# Fitting a minibinder to ribosomal protein uS15

The starting design is a 92-residue minibinder that lays its first and third helices against a helical face of bacterial small ribosomal subunit protein uS15. Every structure and outcome here is computed, and none is measured.

Target sequence: MLTQEAKSEIIAKYAVHEGDTGSPEVQIAVLTARIAYLTEHLKEHKKDHHSRRGLLKMVGHRRRLLSYLYKKDIERYRSIIAKLNLRK

Starting design: DIYDRIEELWELLDRLYDLAGPEAIREFAEAVRERSGEDPDTEPVLDSPISVAVYIVGLIDPEEDDPDGPPAEDVLEDFLRLAREFVRRYAQ

Predicted starting complex, target first:
Amino acid sequence: MLTQEAKSEIIAKYAVHEGDTGSPEVQIAVLTARIAYLTEHLKEHKKDHHSRRGLLKMVGHRRRLLSYLYKKDIERYRSIIAKLNLRK
Amino acid sequence: DIYDRIEELWELLDRLYDLAGPEAIREFAEAVRERSGEDPDTEPVLDSPISVAVYIVGLIDPEEDDPDGPPAEDVLEDFLRLAREFVRRYAQ
């Protein structure tokens, strides 16, 4: 489970500007942390179908945000991909 | 819906993993990549059912129709058919 402290730390680290809580970069970073947590959870709870569906939806959401950045600003896309190590 | 189909695929991959381990998953993932035309260097090694399921969500947009491409349901049906073939092969 992603704590409020961990979420706040992620928001501060990936903010595009001062006060940023909702840019694509911040949303992608928060989703990435939640996806990692749920992925680990599912190693121990393989038949938790509610968590499986939640994971898939978060991945789809992150993919749409990445697609938006790719179309809008390829350099921001490349930056967040590199920072989060998403291409490998 | 699309997510129901992806969850079905995930269960087939769980079975494939139980039958034949991570190498069979890698083989299936390579077959998916070949059919999709994706650059093989764009994703990490896909050797677990969860990693392949996540990858497939990335290949299709369950929340968006593409009028110029094949319907997501048809693409998933192809992947499901392929997964069943892999399971049959290793189940003997």
């Amino acid at each position: 489970m992603l704590t409020q402290e961990a979420k706040s730390e992620i928001i501060a680290k990936y903010a595009v500007h001062e006060g940023d809580t909702g840019s694509p970069e911040v949303q992608i970073a928060v989703l990435t942390a939640r996806i990692a947590y749920l992925t680990e959870h599912l190693k121990e709870h393989k038949k938790d179908h509610h968590s499986r569906r939640g994971l898939l939806k978060m991945v789809g959401h992150r993919r749409r945000l990445l697609s938006y950045l790719y179309k809008k600003d390829i350099e921001r896309y490349r930056s967040i991909i590199a920072k989060l190590n998403l291409r490998k | 819906d699309i997510y129901d189909r992806i969850e079905e695929l995930w269960e087939l991959l769980d079975r494939l993993y139980d039958l034949a381990g991570p190498e069979a998953i890698r083989e299936f993932a390579e077959a998916v990549r070949e059919r999709s035309g994706e650059d093989p260097d764009t994703e990490p090694v896909l050797d677990s059912p969860i990693s392949v399921a996540v990858y497939i969500v990335g290949l299709i947009d369950p929340e968006e129709d593409d009028p110029d491409g094949p319907p997501a349901e048809d693409v998933l049906e192809d992947f499901l058919r392929l997964a069943r073939e892999f399971v049959r092969r290793y189940a003997q």

Binder residues Y3, I6, W10, I50, V54 and V57 cover a hydrophobic patch around the target's L42, L55, L56 and V59. Along its border, acidic side chains form salt bridges with target R52, R53 and R64. Below, residues belong to the binder unless marked as the target's.

## Helix 1 and its neighbours

Round 1 tests E7P/E11I. E7 forms a salt bridge with target R53, and E11 rests against target H49. Predicted affinity is greatly reduced. No reliable pose emerges, plausibly because proline disrupts helix 1 while both acidic groups are lost.

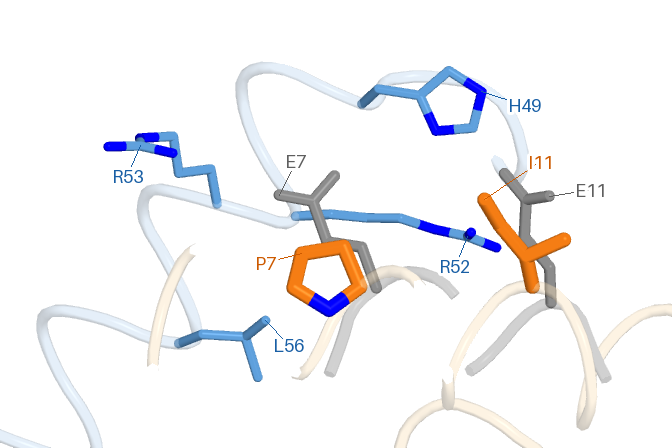
E7P/E11I near target H49, R52, R53 and L56, with old side chains gray, new ones orange and target residues blue. Throughout, dashed lines are the polar contacts of just the one model drawn; the discussion ignores those that don't recur across predictions.

Round 2 tests E7M/Y17E, replacing the same partner of target R53 and a tyrosine with no steady contact. Per the model, binding moves upward, and this variant becomes the current lead. M7 lies against target H49, R52, R53 and L56, E17 grazes target K46, and E64 now meets target R64. Flexible, nonpolar methionine may more than repay the lost salt bridge, although its effect is not isolated.

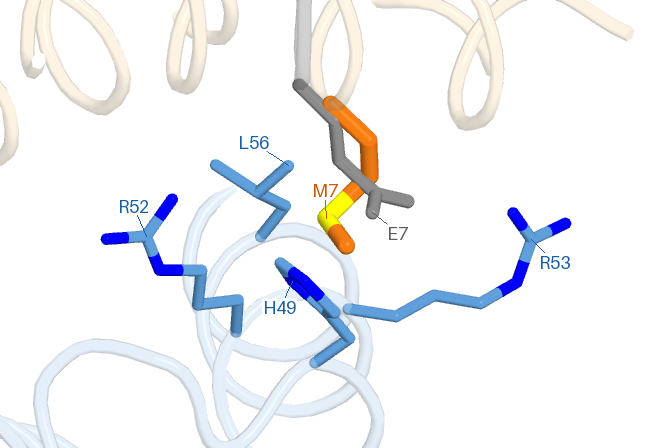
E7M beside target H49, R52, R53 and L56.

Round 3 introduces E11N/E64A. In the current lead, E11 hydrogen-bonds to target H49 and E64 touches target R64. No real effect on affinity is expected, so the lead stays. N11 hydrogen-bonds to target R52, while A64 has no lasting contact. One polar interaction may simply replace another.

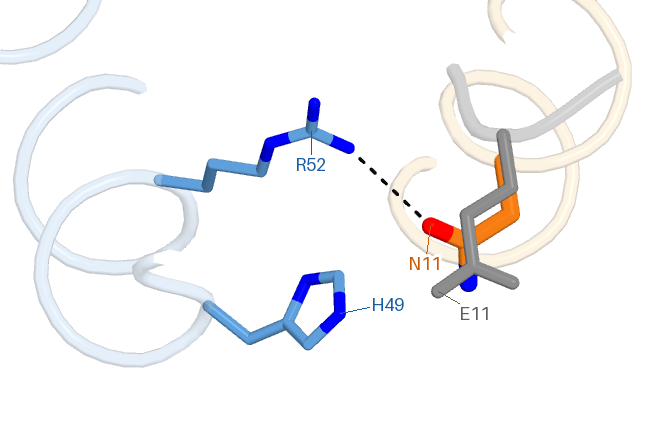
E11N with target H49 and R52.

Round 4 tries Y3W/I50Y. Y3 lies against target L56 and K57, and I50 against target T39, L42 and L55. The modelled interaction loses much of its strength against the current lead. The variant cannot be placed confidently, perhaps because the larger rings crowd the hydrophobic patch.

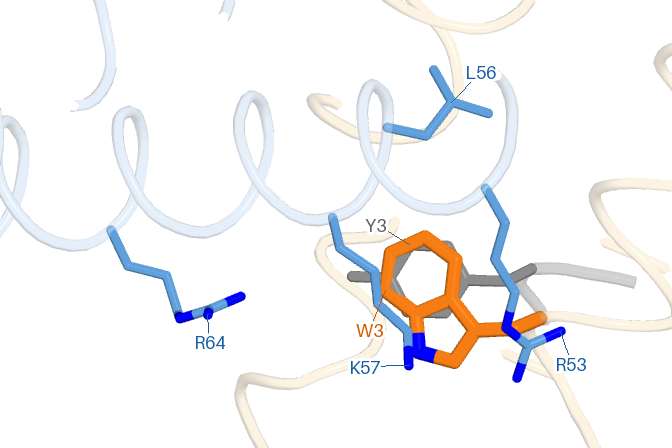
Y3W near target R53, L56, K57 and R64.

Round 5, M7W/E11L, replaces the methionine lying between target H49 and L56 and the glutamate bonded to that histidine. On this prediction, the pair would make binding far weaker. No dependable pose remains to explain why, though tryptophan may be too bulky and leucine cannot keep the hydrogen bond.

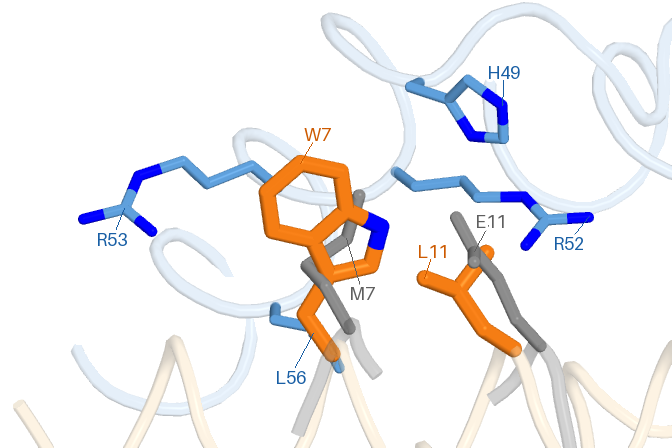
M7W/E11L facing target H49, R52, R53 and L56.

## The charged border and nearby packing

Round 6 tests D14S/E64L. D14 forms a salt bridge with target R52, and E64 contacts target R64. Predicted affinity is reduced. S14 only brushes target R52, and L64 settles against target R63. Since round 3 tolerates alanine at position 64, the lost D14 bridge is the likelier cause.

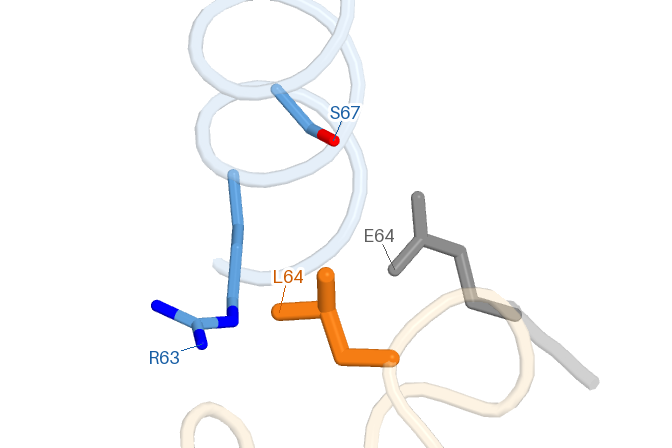
E64L near target R63 and S67, with the old binder laid onto the new pose.

Round 7 introduces E11D/G58E. E11 bonds to target H49, while G58 in helix 3 makes a backbone hydrogen bond with target R63. Modelled binding moves upward, and both mutations join the current lead. D11 forms a salt bridge with target R52. E58 keeps the backbone bond, leans on target V59 and pairs with target R62. D61 also gains a bridge to target R63, while E64 leaves target R64. Better pairing of acids with arginines probably explains the gain.

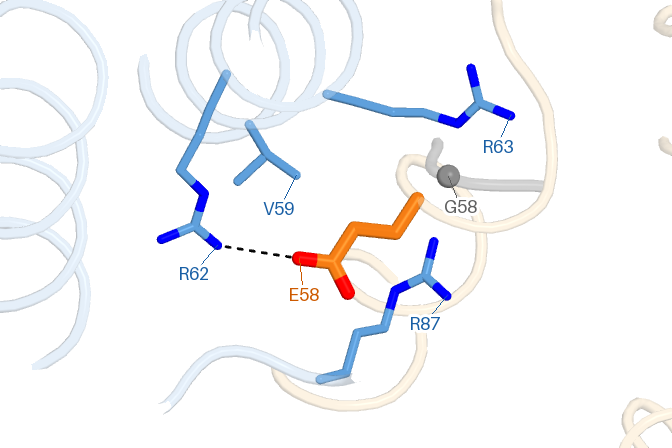
G58E among target V59, R62, R63 and R87.

Round 8 tests D1E/Y3H/V57S. D1 pairs with target R53, Y3 covers target L56 and K57, and V57 covers target L56 and V59. The expected effect on affinity is detrimental. E1 and H3 keep their partners, but S57 makes only glancing contacts, suggesting that a small polar group covers the patch poorly.

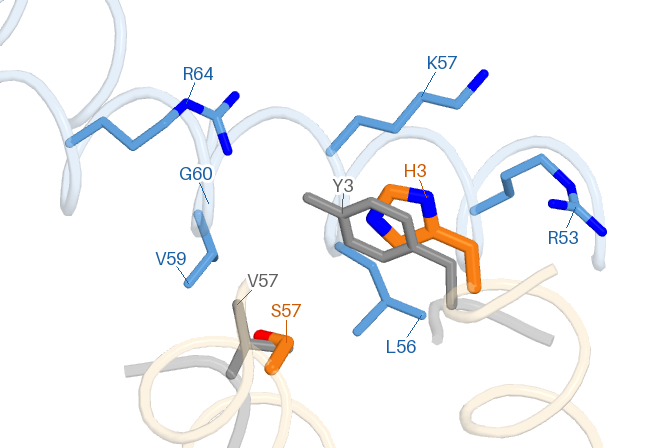
Y3H/V57S around target L56, K57 and V59.

Round 9 tries W10R/A53F/V75Y. W10 rests on target R52 and L56, A53 grazes that leucine, and V75 in helix 4 has no steady target contact. The predicted interaction loses a great deal of strength, and no trustworthy pose results. R10 may repel target R52, or the new aromatic rings may disturb the binder's fold.

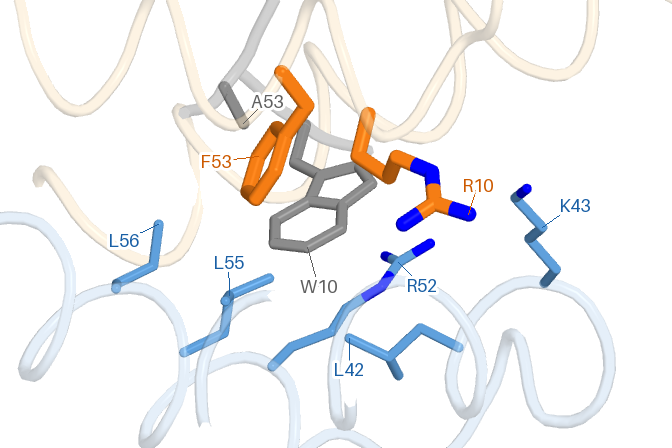
W10R/A53F near target L42, R52, L55 and L56.

Round 10 introduces D1N/E58T/E63Q. D1 and E58 form salt bridges with target R53 and R62 respectively, and E63 touches target R64. On this prediction, binding would be about the same, and the current lead stays. N1 and T58 make only faint contacts, Q63 has no steady partner, and D61 loses its bridge to target R63. The contacts do not explain this tolerance, though exposed salt bridges often contribute little.

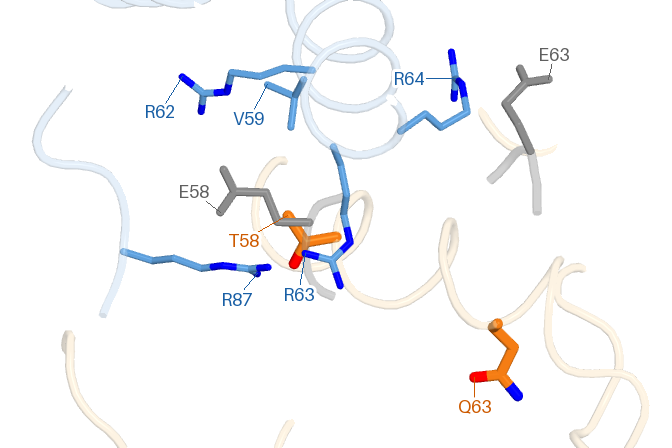
E58T/E63Q beside target V59, R62, R63 and R64.

Round 11, E58F/E63A, again replaces the glutamates contacting target V59, R62, R63 and R64. Computed affinity is reduced. F58 lies against target V59 and R63, and A63 loses contact. Because round 10 tolerates losing both charges, a bulky ring at the polar border may be the problem.

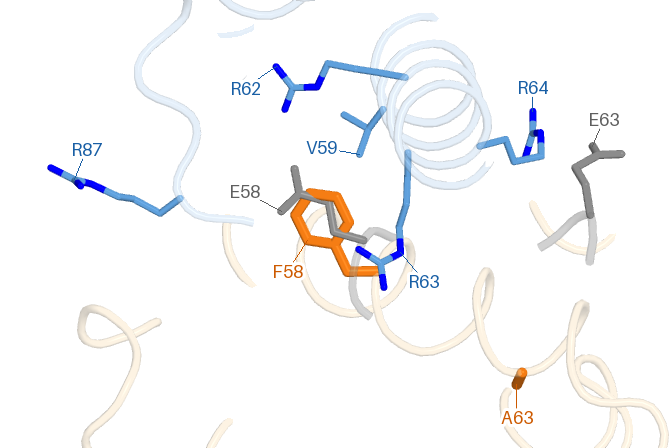
E58F/E63A beside target V59, R62, R63 and R64.

## The hydrophobic patch and its surroundings

Round 12 tests E34R/S51D/V54I. V54 touches target V59, whereas E34 in helix 2 and S51 in helix 3 have no steady target partners. Per the model, binding moves upward, and all three mutations enter the current lead. I54 reaches target L55 as well as V59, while R34 and D51 remain without contacts. D61 trades its bridge to target R63 for a hydrogen bond to target S67. Isoleucine's extra carbon plausibly fills a gap, though the other mutations may contribute.

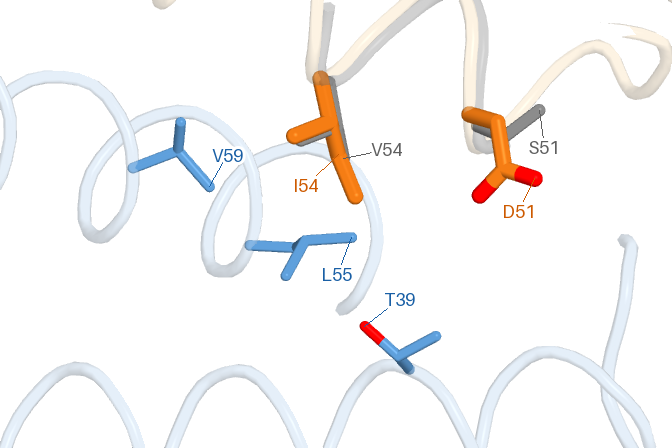
V54I/S51D with target T39, L55 and V59.

Round 13 introduces M7F/E43D. M7 contacts target H49, R52, R53 and L56, while loop residue E43 has no steady partner. The expected effect on affinity is strongly detrimental. F7 misses target H49, and although D43 pairs with target R87, E64 loses a bridge to target K71. Together with round 5, this suggests that rigid rings fit position 7 less well than methionine.

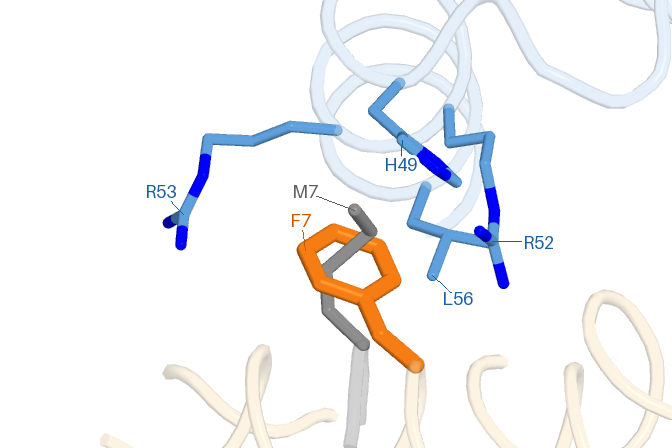
M7F against target H49, R52, R53 and L56.

Round 14 tries D1Y/Y3H/D14P. The aspartates pair with target R53 and R52, and Y3 lies on target L56 and K57. The modelled interaction loses strength sharply, with no reliable pose. Proline probably distorts helix 1, compounding the loss of both acids.

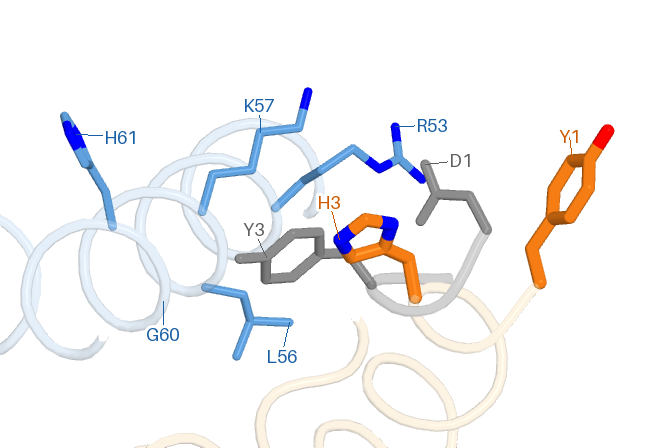
Y3H/D1Y near target R53, L56 and K57.

Round 15 tests D14N/V57F/E63D. D14 pairs with target R52, V57 covers target L56 and V59, and E63 meets target R64. On this prediction, binding would be far weaker. F57 extends to target G60, D63 bridges to target R64, and helix 1 gains some contacts. However, N14 only skims target K46, M7 leaves target H49, and D61 releases target S67. The missing D14 charge, or a shift forced by the ring, may outweigh the gains.

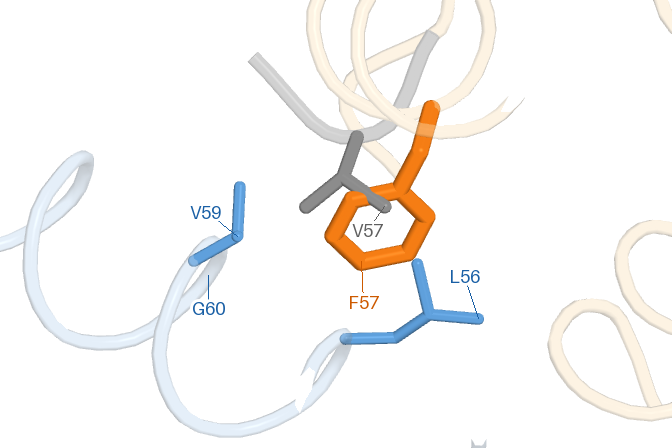
V57F over target L56, V59 and G60.

Round 16 introduces D11E/I54F. D11 pairs with target R52, and I54 covers target L55 and V59. Predicted affinity is reduced. E11 returns to target H49 and F54 additionally reaches target I35, but I50 loses target L42 and D61 loses target R63 and S67. The ring may prop helix 3 away, and the lost salt bridge may also matter.

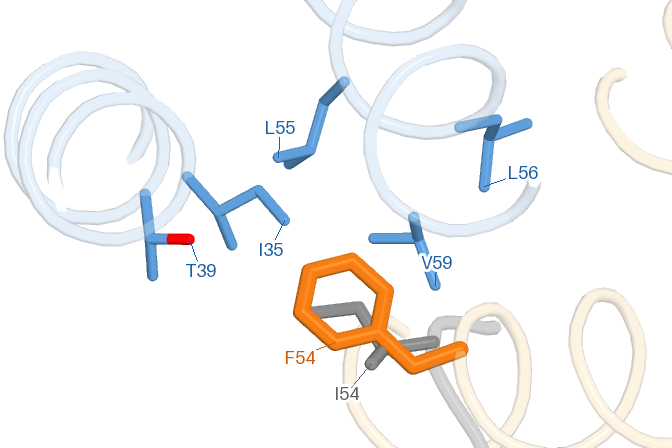
I54F among target I35, T39, L55, L56 and V59.

## The whole interface

The best design comes from round 12 and carries E7M/E11D/Y17E/E34R/S51D/V54I/G58E. It is predicted to bind far better than the start, with a confidently modelled interface.

Final design: DIYDRIMELWDLLDRLEDLAGPEAIREFAEAVRRRSGEDPDTEPVLDSPIDVAIYIVELIDPEEDDPDGPPAEDVLEDFLRLAREFVRRYAQ

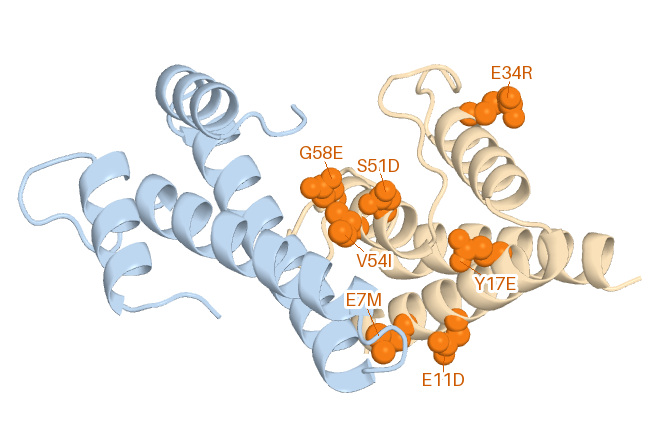
The final complex, with the target pale blue, the binder pale orange and side chains that differ from the start as orange spheres.

The predictions favor close nonpolar coverage of target L42, L55, L56 and V59, supplied by Y3, I6, M7 and W10 on helix 1 and I50, I54 and V57 on helix 3. Flexible methionine appears to suit position 7, and branched aliphatic side chains suit positions 50, 54 and 57.

Around this patch they favor acids, especially aspartates at positions 11 and 14 facing target R52. D1 and D4 pair with target R53, and E58 with target R62, though the charges at positions 1, 58 and 63 seem dispensable.

Because mutations are tested in groups, these individual preferences remain inferences. Within that limit, the predictions disfavor proline in helix 1, aromatic rings at positions 7, 50, 54, 57 and 58, serine at 57, arginine at 10, and loss of the acid at 14.